Q: What surface does the binder cover on this STAS/SEC14 domain-containing protein from an unclassified Sphingomonas?

Target: MDGELSVTFDLIGGAVQARGTGIWSPPQVKGYFEDWRHVVKAVHANGLAVSAFVDMGEGLAQSDEVAGIIATMTRNIYRPGDAVAMLVSNSLAKNQMRRTLDARYHEYFISRSAAQTWLKGRAVRGPAAPPAVPTARFGRGL

Starting binder: MSIIEQLEEYIKFAEDLIAKVQAMEYKDIDAHLNALVQLNVLKKALQEWLAAVRKLKEMGEEPTEEEKEEFLKWVEERKEKVKKMYEELKAQ

In silico complex, binder last:
Amino acid sequence: MDGELSVTFDLIGGAVQARGTGIWSPPQVKGYFEDWRHVVKAVHANGLAVSAFVDMGEGLAQSDEVAGIIATMTRNIYRPGDAVAMLVSNSLAKNQMRRTLDARYHEYFISRSAAQTWLKGRAVRGPAAPPAVPTARFGRGL
Amino acid sequence: MSIIEQLEEYIKFAEDLIAKVQAMEYKDIDAHLNALVQLNVLKKALQEWLAAVRKLKEMGEEPTEEEKEEFLKWVEERKEKVKKMYEELKAQ
Repeated sequence: MDGELSVTFDLIGGAVQARGTGIWSPPQVKGYFEDWRHVVKAVHANGLAVSAFVDMGEGLAQSDEVAGIIATMTRNIYRPGDAVAMLVSNSLAKNQMRRTLDARYHEYFISRSAAQTWLKGRAVRGPAAPPAVPTARFGRGL
Repeated sequence: MSIIEQLEEYIKFAEDLIAKVQAMEYKDIDAHLNALVQLNVLKKALQEWLAAVRKLKEMGEEPTEEEKEEFLKWVEERKEKVKKMYEELKAQ
């Protein structure tokens, strides 16, 4: 089964979007995470924290070689405030990603709406933040 | 023009420009990504402000003139910035 990996820069709700399906080859993963590094760099360069939704609903467990590449290429790219919501329904794939990715920045979901809600609750903050919304004077929750 | 209508027009501007940038063939991925990040910051801020204004109206309230002026100034500054980024991408 040929796998697919892609990243799109769609910030509806403030999340960078990525999608992974099937099983990936080492060159495919290297190319994808090189692009991902560029995305993270651009978000950080603009004074923002990463807020990403990764759809692996059709993703499978990967070879140990691919998992090692993922671990290596993501090891030092995140900073405090970054959040990556992983949508993954396959338990083998989920457990592998938990072992592979930095637990400080990744959380795992089987529900798209739960993942999106979690990302909203971790709202991106940075020096380029817009002026406060007008409901702020009535306190949080408005 | 009401604040809601103004926000909706700015959101349309941002959405149209995002679509144009996404459709471009890029030679400098970092420049394209920087433009997309700035556009999405603008769009997100506009959407959040619009939602907040609608909540205020449900409470019988309005944003103050100071709140509107401060935000719309920030919006206009970002609008000019992203227009410039887009023109630079087109010139590549």

A: It covers a target helix running through His38, Ala42 and Asn46, the neighbouring Phe9 and Leu11, and a proline-rich loop around Pro127 to Arg137. The binder meets these mainly with its second and third helices. All structures and outcomes here come from computer prediction, not experiment. Each step is compared with the parent, the best design so far.

Q: What do Ile29Lys and Asn40Tyr, both in helix 2, do?

A: Predicted affinity stays about level, so the parent is kept. Lys29 still lies against target His38 and adds a salt bridge to target Asp35. Tyr40 rests on target Leu11, as asparagine does. Binder Leu36 loses target Phe9, and the changes bring no net benefit.

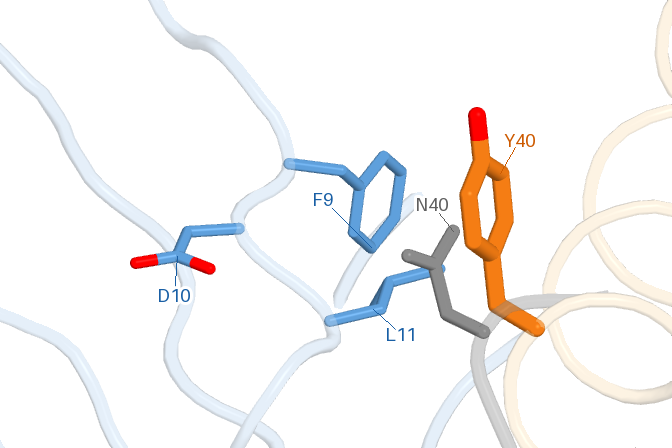
Asn40Tyr beside target Phe9, Asp10 and Leu11, with the old side chain gray, the new one orange and the target's residues blue. The close-ups each come from a single predicted structure, whose polar contacts are dashed; only those that persist from model to model count as bonds in the text.

Q: And Asn34His with Leu36Val, in the same helix?

A: The predicted effect is neutral, and neither is adopted. His34 reaches target Ala45, where asparagine only grazes target Ala42 and Asn46. The shorter Val36 gives up target Phe9 and just brushes target Leu11. A gain may be offsetting a loss.

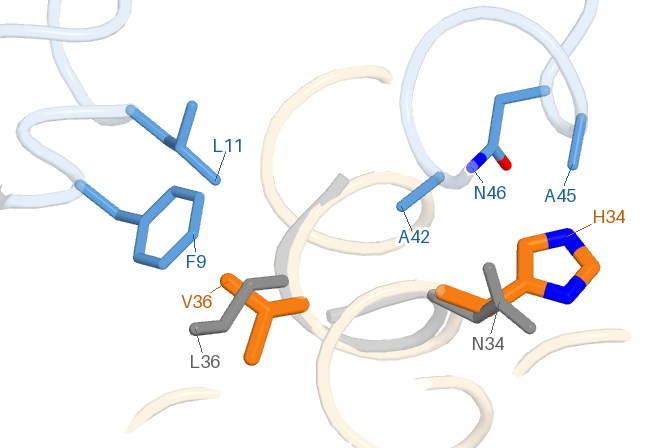
Asn34His and Leu36Val with target Phe9, Leu11, Ala42, Ala45 and Asn46.

Q: What about Gln38Lys and Glu48Asp, also in helix 2?

A: Predicted affinity rises, and this becomes the parent. Like glutamine, Lys38 hydrogen-bonds to target Asn46, while either acid at 48 scarcely reaches target Val133. Binder Leu56 and Met59 shift from target Phe138 to Ala136. These contacts don't clearly explain the gain or show which mutation provides it.

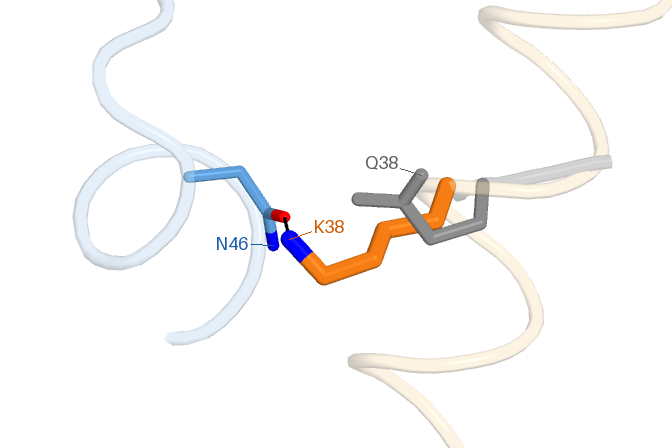
Gln38Lys next to target Asn46.

Q: How do Val37Asn and Trp49Ile fare in that helix?

A: Predicted affinity falls sharply, so both are dropped. The variant has no reliable placement on the target. In the parent, Val37 nestles among target Phe9, Ala42 and Asn46, while Trp49 lies on target Val133 and Pro134 and hydrogen-bonds to the backbone of target Ala132. A polar amide in a largely nonpolar patch could be responsible, as could losing the indole ring.

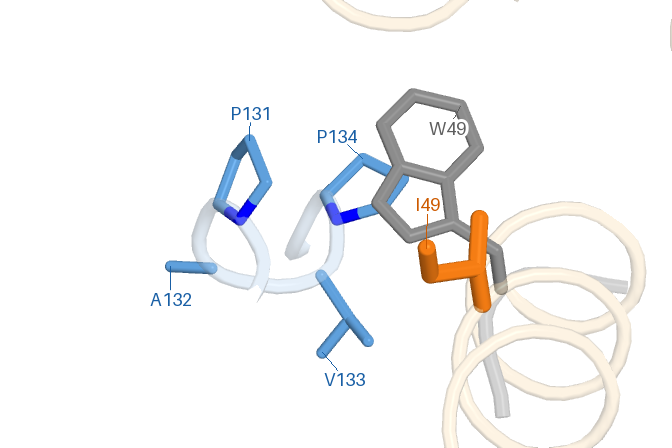
Trp49Ile, laid onto the parent's pose, with target Pro131, Ala132, Val133 and Pro134.

Q: What happens with Asn34Thr and Asn40Glu, again in helix 2?

A: The pair is predicted to boost binding and is carried forward. Asn34 hydrogen-bonds to target Asn46, and Thr34 does so through its backbone. Glu40 keeps the contact with target Leu11, while binder Leu36 leaves target Phe9. Glutamate suits a helix better than asparagine, which may help, but the contacts offer no clear cause.

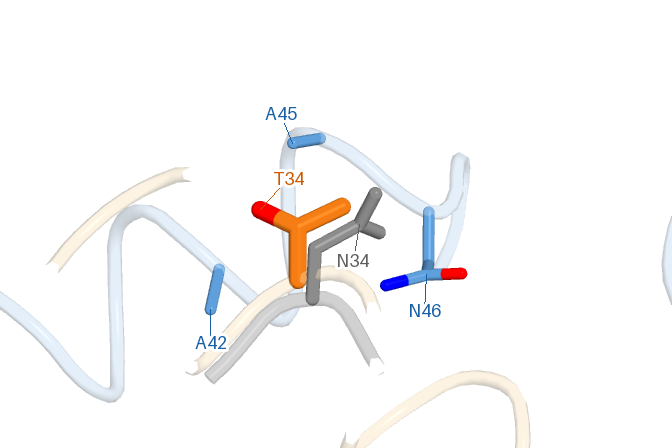
Asn34Thr near target Ala42, Ala45 and Asn46.

Q: And Thr34Ala with Lys38Glu at that end of the helix?

A: This is a much poorer predicted binder, and the parent stands. Ala34 keeps the backbone hydrogen bond to target Asn46. Glu38 still touches that residue but loses lysine's hydrogen bond, and binder Val37 slips off target Ala42. Replacing a positively charged donor with an acid is a plausible cause, though the alanine may contribute.

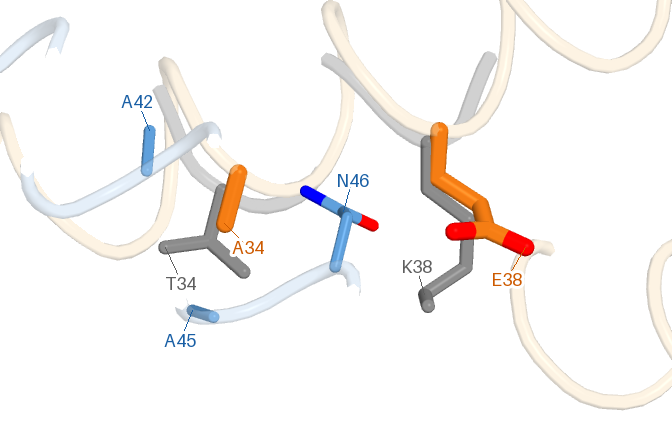
Thr34Ala and Lys38Glu with target Ala42, Ala45 and Asn46.

Q: What if Ile29Lys is paired with Pro63Ala, in the loop between helices 2 and 3?

A: Predicted binding hardly moves, so neither is kept. Lys29 again pairs with target Asp35 while staying on target His38, and Ala63 touches target Pro134 as proline does. A new salt bridge need not pay off, perhaps because water competes for both charges.

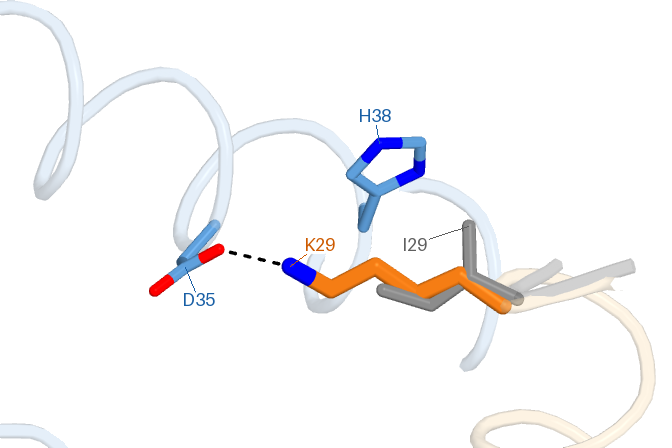
Ile29Lys beside target Asp35 and His38.

Q: What comes of Lys44Thr and Ala52Trp in helix 2?

A: They are predicted to diminish binding greatly and are discarded. No dependable complex emerges. In the parent, Lys44 only skims target Leu11 and Gly13, whereas Ala52 sits against target Val133 and Pro134. Tryptophan may be too large for that space, although threonine's weaker preference for helices could also matter.

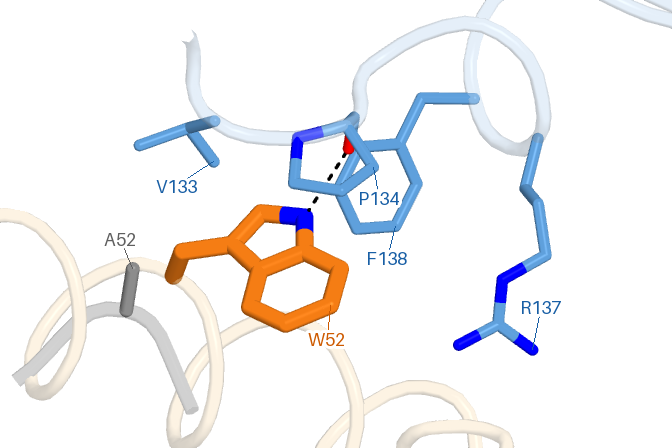
Ala52Trp with target Val133, Pro134, Arg137 and Phe138.

Q: What does Val41Ser do alone, midway along helix 2?

A: The predicted effect is negative, so valine stays. It lightly touches target Leu11 and Leu48, and serine retains only a faint contact with the latter. Binder Glu61 and Glu62 gain polar links to target Arg137, without making up the difference. Even loose nonpolar cover between these leucines seems useful.

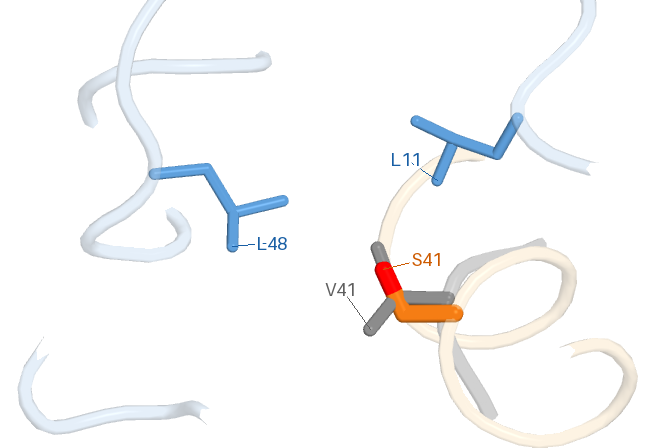
Val41Ser near target Leu11 and Leu48.

Q: And Arg78Asn, in helix 3?

A: It is a better predicted binder and becomes the parent. Arginine grazes target Pro127 and Ala128, while asparagine makes no lasting contact. The mutation is isolated, yet no new contact explains the gain. Possibly a long, charged side chain hinders the nonpolar target loop from settling.

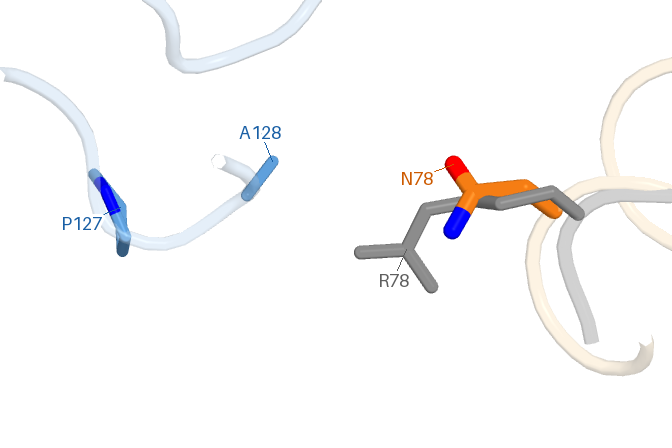
Arg78Asn near target Pro127 and Ala128.

Q: What about Ile29Arg and Leu46Ser in helix 2, with Glu61Phe in the following loop?

A: Predicted affinity rises, and all three are carried forward. Arg29 keeps target His38 and both lies against target Asp35 and forms a salt bridge with it. Binder position 46 has no stable target contact either way. Phe61 stays on target Ala136, a suitable nonpolar partner, but loses glutamate's hydrogen bond to the backbone of target Arg137. Binder Val41 also gains target Pro130. No single mutation can be credited, especially as lysine's salt bridge at 29 accompanies no gain.

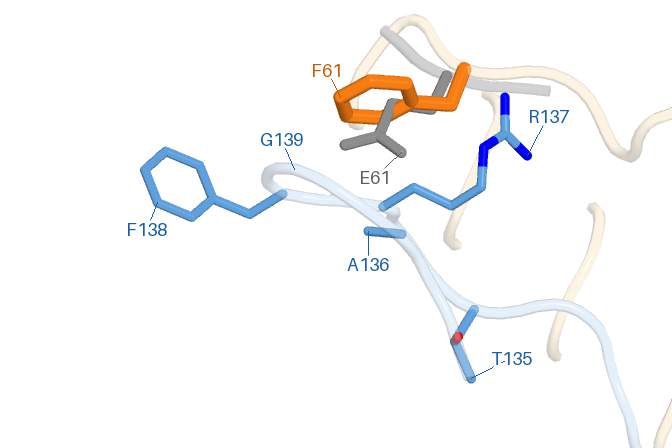
Glu61Phe beside target Thr135, Ala136, Arg137, Phe138 and Gly139.

Q: How do Val37Ala and Val53Tyr, in helix 2, turn out?

A: The predicted effect is strongly negative, and both are rejected. The binder's position becomes uncertain. The parent's Val37 fits among target Phe9, Ala42, Val43 and Asn46, while Val53 hardly reaches target Pro134. Alanine could leave a gap in the first site, and tyrosine could crowd the second.

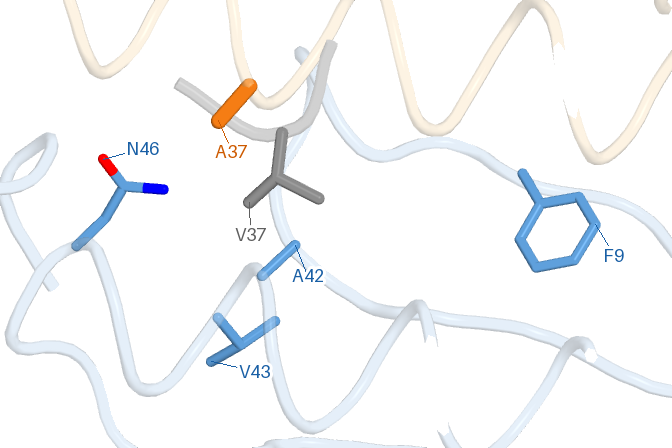
Val37Ala among target Phe9, Ala42, Val43 and Asn46.

Q: And Leu33Val in helix 2 with Glu62Leu in the loop?

A: Predicted affinity falls steeply, so the parent remains. This variant also lacks a trustworthy pose. In the parent, Leu33 spans target Phe9 and His38, and Glu62 has no persistent partner. That points tentatively to valine being too short to reach both rings, though an effect on the binder's loop is possible.

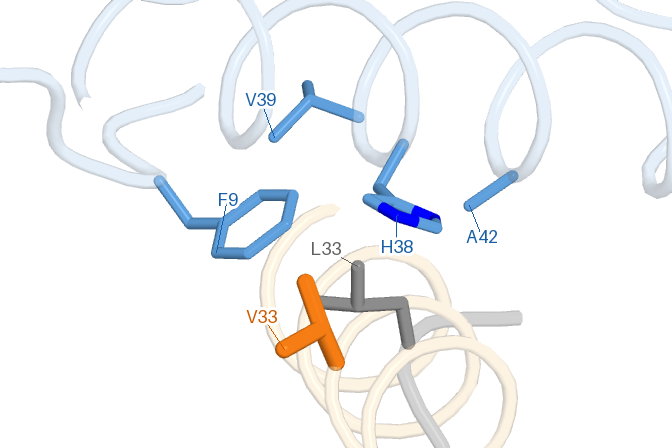
Leu33Val, laid onto the parent's pose, with target Phe9, His38, Val39 and Ala42.

Q: What do Arg29Trp and Trp49Tyr do in helix 2?

A: They make a poorer predicted binder and are set aside. Trp29 touches target Asp35 and His38 but cannot form the salt bridge. Tyr49 still covers target Val133 and Pro134, without the hydrogen bond to the backbone of target Ala132. Binder Leu33 also loses target Phe9. Any of these losses could matter.

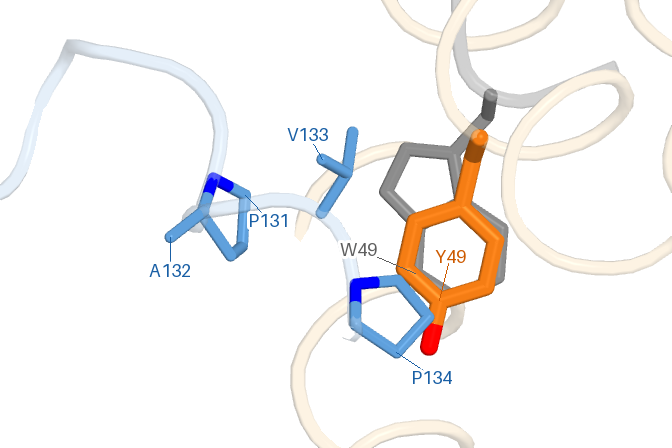
Trp49Tyr with target Pro131, Ala132, Val133 and Pro134.

Q: And Lys38Gln with Trp49Phe, in the same helix?

A: These are predicted to diminish binding, so neither stays. Gln38 touches target Asn46 without lysine's hydrogen bond, and binder Val37 loses target Ala42 and Asn46. Phe49 covers target Val133 and Pro134 but has no donor for target Ala132. Both aromatic replacements preserve packing and lose this bond, suggesting a role for tryptophan's ring NH, though neither is tested alone.

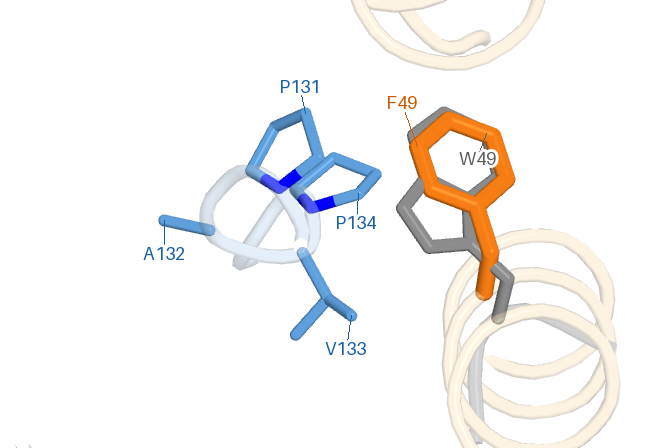
Trp49Phe with target Pro131, Ala132, Val133 and Pro134.

Q: What about Thr64Glu in the loop and Glu70Val in helix 3?

A: Predicted affinity is essentially unchanged, and the parent is retained. Thr64 has no steady partner, and glutamate only brushes target Arg137. Val70 lies on target Pro131 as glutamate does, so that contact may need only some hydrocarbon surface.

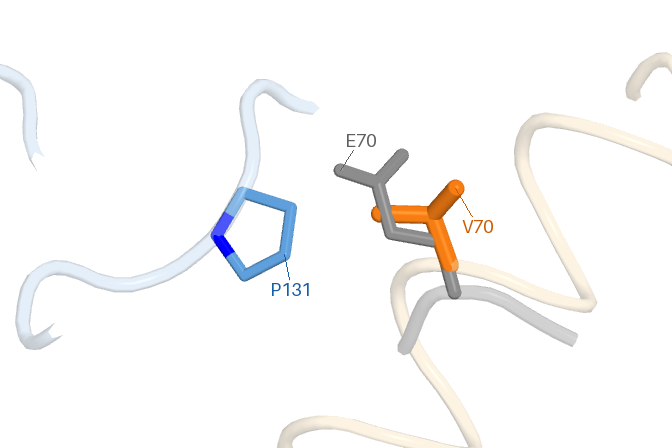
Glu70Val against target Pro131.

Q: And Thr64Tyr alone, in that loop?

A: The predicted effect is negligible, so threonine stays. Unlike threonine, tyrosine reaches target Arg140, resting on it and hydrogen-bonding to its backbone. This part of the target may be too mobile for the extra contacts to help.

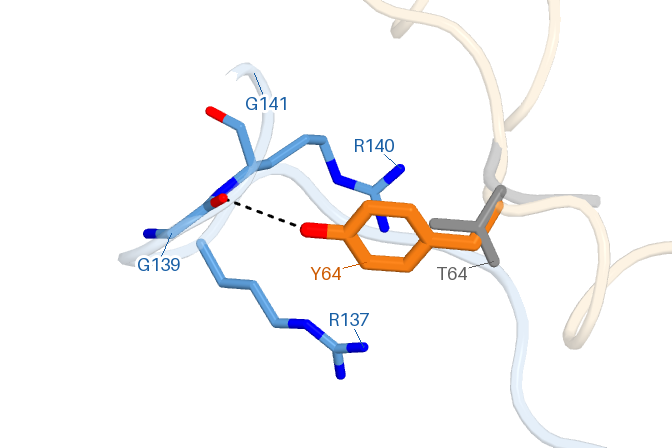
Thr64Tyr near target Arg137, Gly139, Arg140 and Gly141.

Q: Which design is best overall?

A: The one carrying Ile29Arg, Asn34Thr, Gln38Lys, Asn40Glu, Leu46Ser, Glu48Asp, Glu61Phe and Arg78Asn. It is a far better predicted binder than the start, with a confidently modelled interface.

Final binder: MSIIEQLEEYIKFAEDLIAKVQAMEYKDRDAHLTALVKLEVLKKASQDWLAAVRKLKEMGFEPTEEEKEEFLKWVEENKEKVKKMYEELKAQ

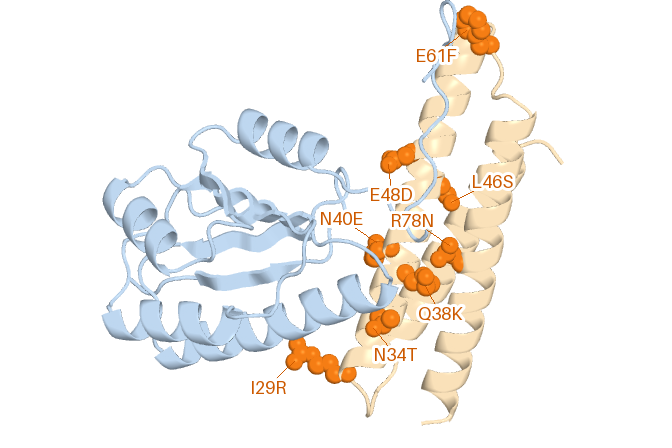
The whole final complex, with the target pale blue, the binder pale orange and side chains that differ from the start as orange spheres.

Q: So what does this target want from a binder?

A: The predictions favor a closely fitted nonpolar face on helix 2, edged with polar contacts. Binder Leu33 and Val37 cover target Phe9 and the adjacent helix, and Val41 supplies nonpolar cover by target Leu48. Around them, binder Arg29 and Asp30 pair with target Asp35 and Lys41, and Thr34 and Lys38 hydrogen-bond to target Asn46.

Along the target's proline-rich loop, they favor binder Trp49, which combines a broad ring with a hydrogen-bond donor, and a small residue at 52. Binder Leu56, Phe61, Phe71 and Trp74 add nonpolar contacts there, and asparagine is preferred to arginine at 78.

The changes to avoid are shrinking binder positions 33 or 37, making 37 or 41 polar, placing an acid at 38, replacing Trp49, and adding bulk at 52 or 53. Apart from Val41Ser, these warnings rest on paired mutations, so the individual blame is inferred. Extra contacts at the edge, as from position 64, bring no predicted benefit.